The surface covered by the binder, an antibody Fv, spans helices, strands, loops and the C-terminal tail of its target, a long-chain-fatty-acid–CoA ligase from Streptomyces ipomoeae. The sequence used may be just one domain of the enzyme.

Target: MVEGYPMAPLEIEQAIAAHPDVAAALVFGVPDADTGERAIALVEPEPGRRIDPAALLDHLSGRLGAYKHPSEIAVVEKLPVLSSGKLGRQRLAAEYTSSHTG

Starting binder: VH: EVQLVESGGGLVQPDGSLRLSCAVSGYTFSKKGYWNWIRQTPGKGLEWVASVLGETIKNYNPSVKGRITISRDGSKNTFYLQMNSLRAEDTAVYYCAKRVSKNGGYPLDVWGQGTLVTVSS VL: DIQLTQSPSSLSASVGDRVTITCRASKSIRFGSNNKLNWYQQKPGRAPKLLIYAASNLGSGVPSRFSGSGSGTDFTLTISSLQPEDFATYYCQQYYMLPYTFGQGTKVEIK

Folding the sequences together gives this model.
């Protein structure tokens, strides 16, 4: 059972992708014991650009309510090409949240 | 319990190649997870080398750019580090490690015991 | 790249002492309210072991005599009452920005 605000990955992706240094963004949710779910953003920079996660978070401040902000922005060299956004996000979320289980 | 065991280390000549393996046990799927290679030398300490998330999202330390490739074989529950054009500075103990999600964080919480790579002079 | 500088590089202490190790980042590694800093303990011949994640959270099975504090660029690992098994090398590590980096380590030796 998750407690917290619904996560809207496409809205967050669009806000991130509006940043001029961002070539692409992919957002997915992971389980979180405090909020039920927290958003993770994978971000591919435009060629030759560098992305500071905190600066990108500041960029979102006027565009998204604070509860919609990703809890982590991970800069990656290249995002995968996904054949289906919804199905691809679900698969990526499972891959990213693969946790130690004992 | 999840366990990681590195193998494939050893002595190699300069400009040679070596493939390290990280075998995963006590866990169900090698296609999932956020897997990392960390190396350690007495002079430089701990250095992050490479990571792969799932099968497709890979990142590399610029210090190993173009010489090192991380990969997975889902059928064998195993991750690899392919090391080419080896140099004396690549002599190190190589660890594989897994990020594990925790409240508020995603640290390297599971580590193997390491495998020594020695590049002869 | 973000450089992490630990201080001191080594120290000698007695069992029961309070030990403080600092880690200074070359730029802020704070993301929102979360500091992307971990602490690891390593004994000779062994792999590193997670102590503290997100600057202040104890890893699983880590004794409560260990604590982490700090924010932004300045972080501290504290051992409130040093035990014989705590003689080891301690590393901070940032995961705020690639490439992920470690501090140079702080060796804690028996006096």
């Amino acid at each position: 059972m998750v407690e917290g605000y619904p996560m809207a990955p496409l809205e967050i992706e669009q806000a991130i992708a509006a940043h001029p240094d961002v070539a692409a963004a992919l957002v997915f949710g992971v389980p979180d014991a405090d909020t039920g779910e927290r958003a993770i953003a994978l971000v591919e920079p435009e060629p030759g650009r560098r992305i500071d996660p905190a600066a990108l978070l500041d960029h979102l401040s006027g565009r998204l309510g604070a509860y919609k902000h990703p809890s982590e922005i991970a800069v990656v060299e290249k995002l995968p090409v996904l054949s289906s956004g919804k199905l691809g996000r679900q698969r990526l979320a499972a891959e990213y949240t693969s946790s130690h289980t004992g | 319990e999840v366990q990681l065991v590195e193998s494939g280390g050893g002595l190699v000549q300069p400009d040679g190649s070596l493939r390290l393996s990280c075998a995963v046990s006590g866990y169900t799927f090698s296609k999932k997870g956020y897997w990392n290679w960390i190396r350690q030398t007495p002079g430089k300490g701990l250095e992050w080398v490479a990571s792969v998330l799932g099968e497709t999202i890979k990142n590399y330390n610029p210090s190993v750019k173009g010489r090192i490739t991380i990969s997975r074989d889902g059928s064998k529950n195993t991750f690899y580090l392919q090391m080419n054009s080896l140099r004396a500075e690549d002599t190190a103990v190589y660890y594989c490690a897994k990020r594990v999600s925790k409240n508020g964080g995603y640290p390297l919480d599971v580590w193997g015991q390491g495998t020594l790579v020695t590049v002869s002079s | 790249d973000i450089q992490l500088t630990q201080s001191p590089s080594s120290l000698s202490a007695s069992v029961g002492d309070r030990v403080t190790i600092t880690c200074r980042a070359s730029k802020s590694i704070r993301f929102g309210s979360n500091n992307k800093l971990n602490w690891y303990q390593q004994k000779p011949g062994r792999a590193p072991k997670l102590l503290i994640y997100a600057a202040s959270n104890l890893g699983s099975g880590v004794p409560s005599r260990f604590s982490g504090s700090g924010s932004g660029t300045d972080f501290t690992l504290t051992i409130s009452s040093l035990q014989p098994e705590d003689f080891a090398t301690y590393y901070c590590q940032q995961y705020y920005m690639l490439p992920y980096t470690f501090g140079q380590g702080t060796k804690v030796e028996i006096k």

All structures and binding effects here are computed, not measured. Binder residues carry H: for the heavy chain or L: for the light chain and are numbered sequentially along each; unprefixed residues belong to the target. Each mutant is made from, and compared with, the best design so far.

Problem: Is substituting H:Gly54 to Leu, in CDR-H2, predicted to enhance binding?

Solution: No, predicted binding is essentially unaltered, and glycine stays. Glycine only grazes Glu95, whereas leucine rests against it, and H:Tyr34 and H:Ser101 gain contacts with His100. Added contact alone evidently need not help.

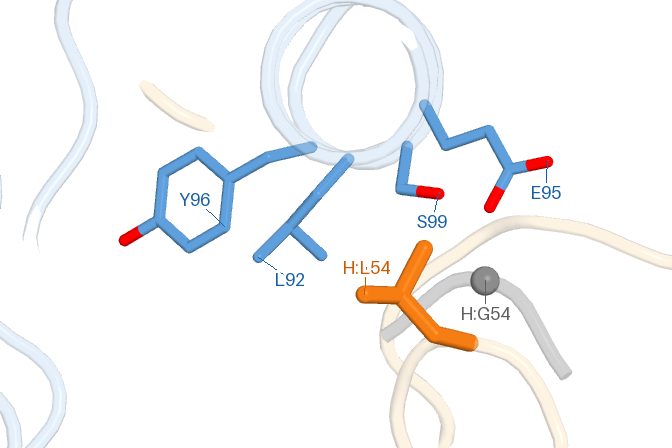
H:Gly54 to Leu near Glu95 and Tyr96, with the old side chain gray, the new one orange and target residues blue. Throughout, dashed lines are the polar contacts of just the one model drawn; the description keeps to bonds found in a majority of the models.

Problem: Is L:Phe31 to Thr, in CDR-L1, expected to be deleterious to binding?

Solution: Yes, it is predicted to be severely deleterious. The phenyl ring lies against Pro53, Ala54, Leu57, Ser71, Glu72 and Ile73, a largely nonpolar patch. The mutant cannot be placed reliably on the target, probably because threonine is too small to cover this surface.

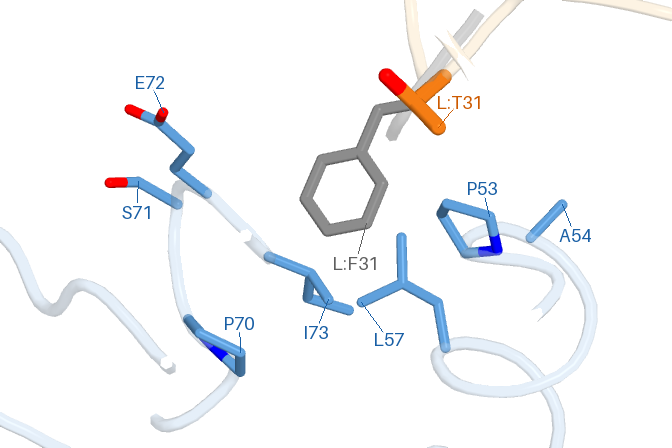
L:Phe31 to Thr beside Pro53, Ala54, Leu57 and Ile73.

Problem: Is the L:Phe31 to Lys mutant predicted to bind more strongly?

Solution: No, it appears to bind more weakly, though the loss is smaller than with threonine. Its placement is also uncertain. Lysine's long chain may mimic some of the ring's packing, but a charged tip is a poor match for Leu57 and Ile73. Phenylalanine stays.

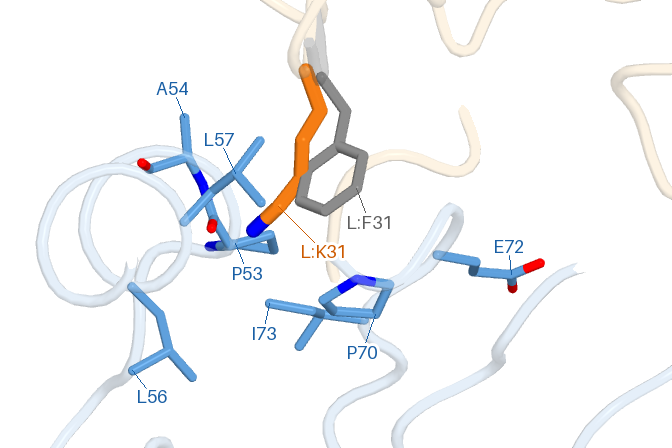
L:Phe31 to Lys, overlaid on the earlier design's pose, near Pro53, Leu57 and Ile73.

Problem: Does H:Leu53 to Thr, in CDR-H2, enhance modelled binding?

Solution: No, it greatly reduces predicted binding. Leucine sits against the ring of Tyr96, and no dependable arrangement emerges without it. The shorter, more polar threonine probably gives up that hydrophobic contact.

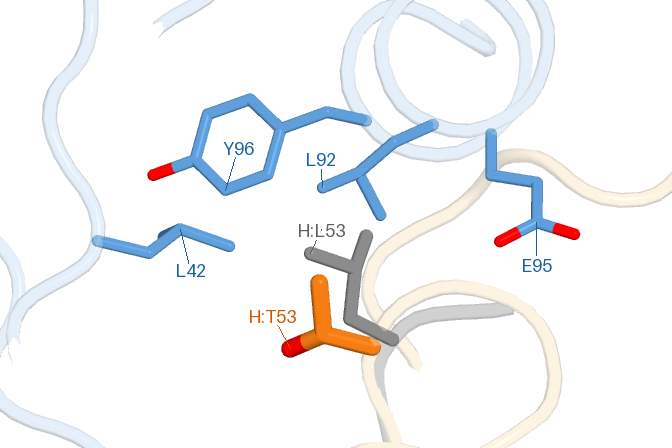
H:Leu53 to Thr, overlaid on the earlier design's pose, near Leu92, Glu95 and Tyr96.

Problem: Is H:Tyr27 to Phe, in CDR-H1, predicted to be deleterious?

Solution: No, it is computed to be neutral, and tyrosine is kept. Tyrosine hydrogen-bonds to the backbone of Ser99 and lies against Ser99 and Thr101. Phenylalanine, lacking the hydroxyl, contacts Ser98 instead. That hydrogen bond to the tail therefore seems dispensable.

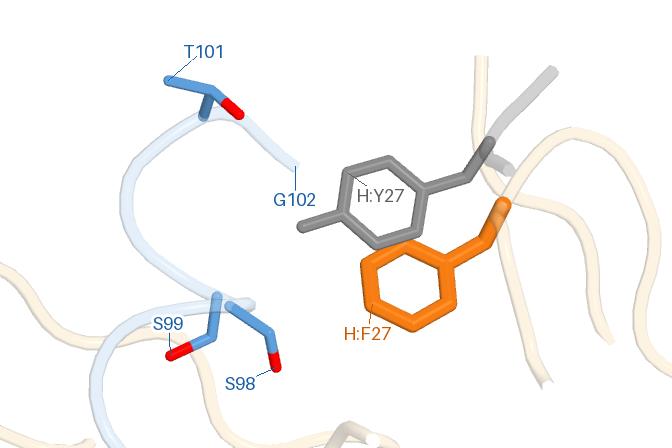
H:Tyr27 to Phe alongside Ser98, Ser99 and Thr101.

Problem: Is the H:Asn59 to Leu mutant, altered in CDR-H2, predicted to bind more strongly?

Solution: No, it appears to bind far more weakly. Asparagine hydrogen-bonds to the backbone of Glu77. Leucine is similar in size but cannot form that bond, which may be why the mutant finds no well-defined position.

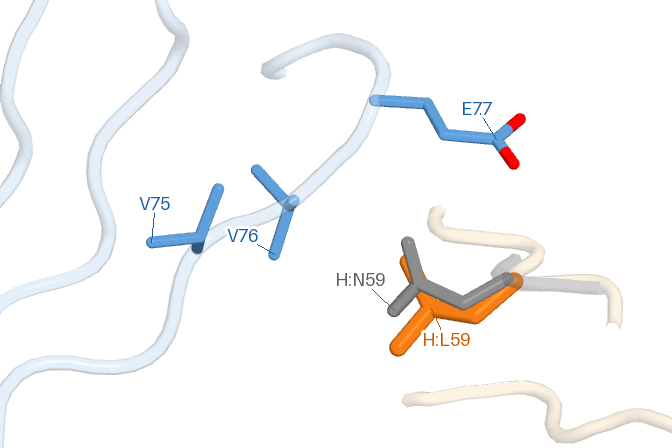
H:Asn59 to Leu, overlaid on the earlier design's pose, next to Val76 and Glu77.

Problem: Is H:Lys98 to Thr, at the base of CDR-H3, expected to enhance binding?

Solution: No, it reduces predicted binding and leaves the complex ill-defined. Lysine only brushes Ser99 and His100, so its contacts do not readily explain the loss.

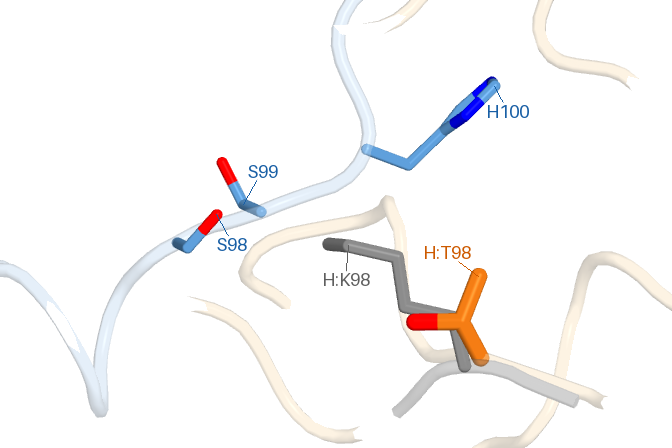
H:Lys98 to Thr, overlaid on the earlier design's pose, near Ser98, Ser99 and His100.

Problem: Is L:Met97 to Gln, in CDR-L3, deleterious to modelled binding?

Solution: Yes, it is predicted to be deleterious. Methionine rests on Asp52 and Pro53, while the mutant's position is unresolved. Glutamine has similar length but a polar end, and may lose that packing without gaining a partner.

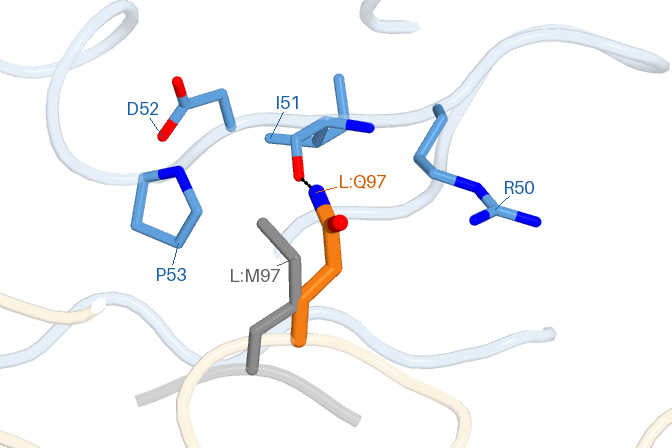
L:Met97 to Gln near Ile51, Asp52 and Pro53.

Problem: Is the L:Gly32 to Met mutant, altered in CDR-L1, predicted to bind more strongly?

Solution: No, it appears to bind much more weakly, with no trustworthy placement. Glycine makes only slight contact with Leu57. Methionine may crowd the site or distort the loop that presents L:Phe31, though the contacts cannot settle this.

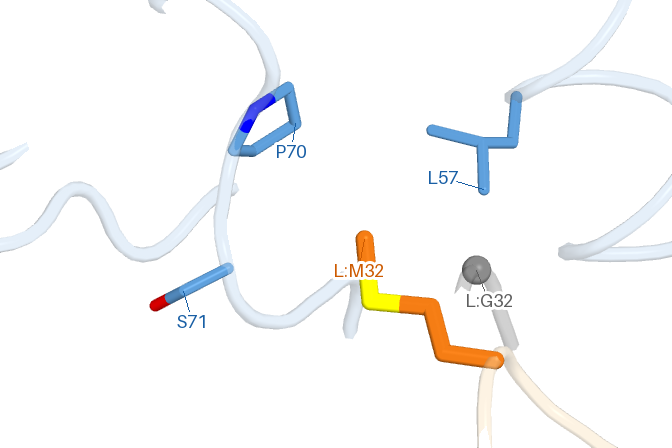
L:Gly32 to Met near Leu57, Pro70 and Ser71.

Problem: Does L:Met97 to Asn enhance predicted binding?

Solution: Yes, it greatly enhances predicted binding, and this mutant becomes the best design so far. Asparagine trades methionine's contacts with Asp52 and Pro53 for a hydrogen bond to the backbone of Ile51 and packing against Val75. Elsewhere, H:Leu53 gains contact with Glu95, H:Ser101 with Thr97 and L:Leu98 with Val76. Since glutamine has the same amide on a longer chain, the benefit probably depends on asparagine's shorter reach.

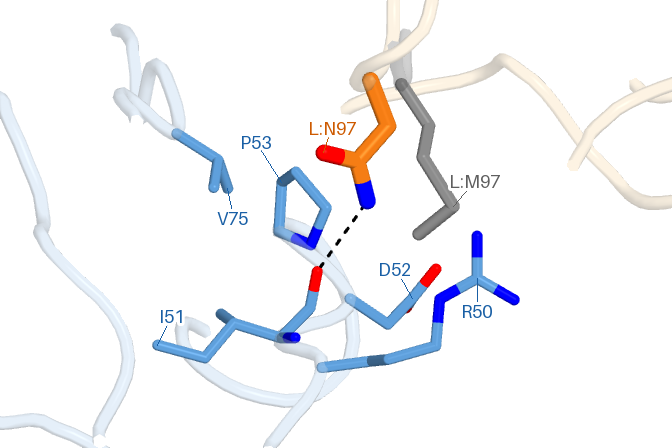
L:Met97 to Asn among Ile51, Asp52, Pro53 and Val75.

Problem: Is L:Tyr96 to Pro, in CDR-L3, expected to be deleterious?

Solution: Yes, the predicted loss is large, and the mutant has no convincing fit. Tyrosine hydrogen-bonds to Asp52 and the backbone of Ala54 while lying against Asp52 and Pro53. Proline offers neither ring hydroxyl nor aromatic surface, and may also bend the loop next to L:Asn97.

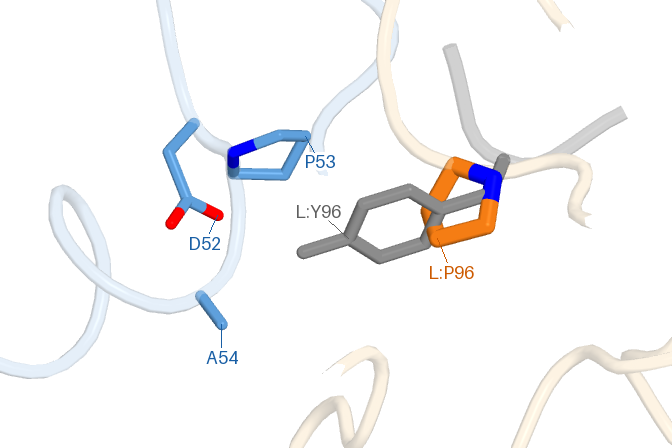
L:Tyr96 to Pro facing Asp52, Pro53 and Ala54.

Problem: Is the H:Lys32 to Phe mutant, altered in CDR-H1, predicted to bind more strongly?

Solution: Yes, it appears to bind more strongly, and it becomes the best design so far, retaining L:Asn97. Before the substitution, lysine lies against Glu95 but also near the positively charged Arg91. Phenylalanine keeps the Glu95 contact and adds Ala94. Relief of charge repulsion and broader packing on this helix may both contribute.

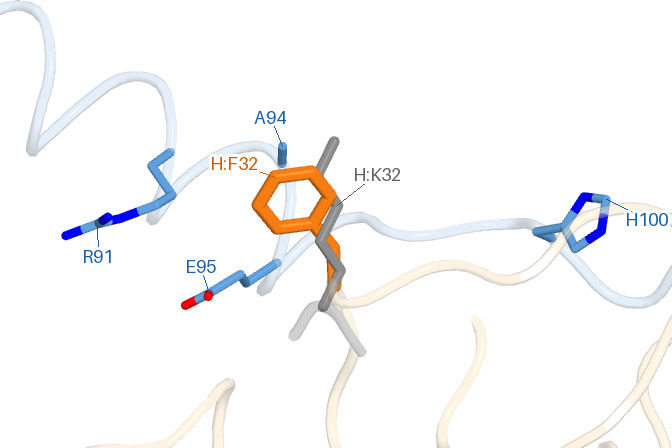
H:Lys32 to Phe near Arg91, Ala94 and Glu95.

Problem: Is L:Asn97 to Trp predicted to enhance binding?

Solution: No, it reduces predicted binding, so asparagine stays. Tryptophan spreads over Arg50, Ile51 and Asp52 but gives up the Ile51 backbone hydrogen bond and the Val75 contact. The heavy chain's contacts change too: H:Phe32 reaches Ser98, H:Gly33 hydrogen-bonds to Glu95 and H:Ser101 meets Tyr96, but H:Tyr34, H:Leu53 and H:Arg99 all lose their packing on Tyr96. The bulky ring may shift the whole binder.

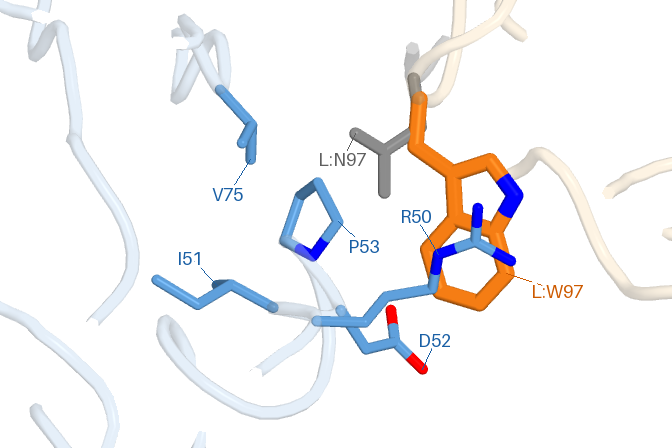
L:Asn97 to Trp beside Arg50, Ile51, Asp52 and Val75.

Problem: With L:Asn97 and H:Phe32 in place, is H:Asn59 to Leu deleterious to modelled binding?

Solution: Yes, it is again predicted to be highly deleterious, and the mutant's placement is unreliable. Asparagine here touches Val76 as well as bonding to the Glu77 backbone. Leucine might suit the valine, so the repeated loss points to the hydrogen bond.

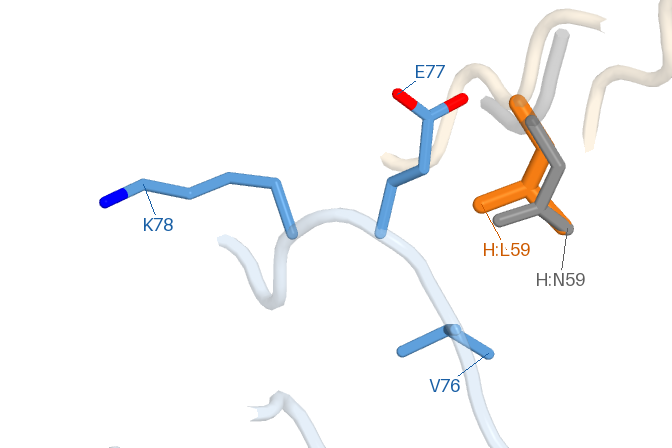
H:Asn59 to Leu, overlaid on the earlier design's pose, by Val76, Glu77 and Lys78.

Problem: Is the H:Tyr60 to His mutant, altered in CDR-H2, predicted to bind more strongly?

Solution: No, it appears comparable, and tyrosine remains. Both residues hydrogen-bond to Glu77 through their own backbone. Histidine adds a side-chain bond to Glu77, but this may do little more than replace a bond to water.

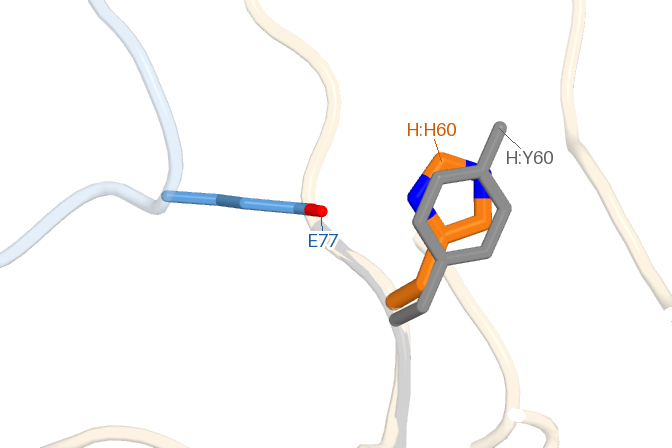
H:Tyr60 to His next to Glu77.

The best design overall carries L:Met97 to Asn and H:Lys32 to Phe. It is predicted to bind far better than the starting binder, and its interface is modelled with confidence.

Final binder: VH: EVQLVESGGGLVQPDGSLRLSCAVSGYTFSKFGYWNWIRQTPGKGLEWVASVLGETIKNYNPSVKGRITISRDGSKNTFYLQMNSLRAEDTAVYYCAKRVSKNGGYPLDVWGQGTLVTVSS VL: DIQLTQSPSSLSASVGDRVTITCRASKSIRFGSNNKLNWYQQKPGRAPKLLIYAASNLGSGVPSRFSGSGSGTDFTLTISSLQPEDFATYYCQQYYNLPYTFGQGTKVEIK

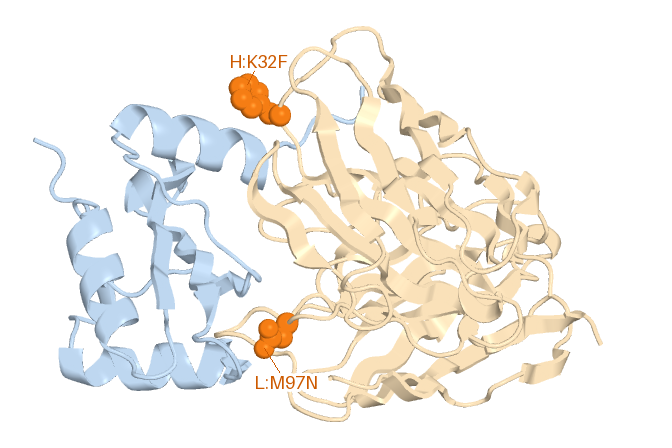
The final complex, with the target pale blue, the binder pale orange and the side chains that differ from the start as orange spheres.

On the light chain, the predictions favor a large nonpolar ring at L:31 over Pro53, Ala54, Leu57 and Ile73, with glycine beside it at L:32. They also favor tyrosine at L:96, bonded to Asp52 and Ala54, and a short amide at L:97, reaching the Ile51 backbone.

On the heavy chain, they favor a hydrophobic leucine at H:53 against Tyr96, an uncharged ring at H:32 against Ala94 and Glu95, and asparagine at H:59 for the Glu77 backbone. Lysine is preferred to threonine at H:98, where in the final design it hydrogen-bonds to Ser98 and the His100 backbone. H:27, H:54 and H:60 tolerate the substitutions tried, without benefit.

The predictions argue against small or charged residues at L:31, bulk at L:32, proline at L:96, longer side chains at L:97, threonine at H:53, positive charge near Arg91 and a nonpolar replacement for H:Asn59.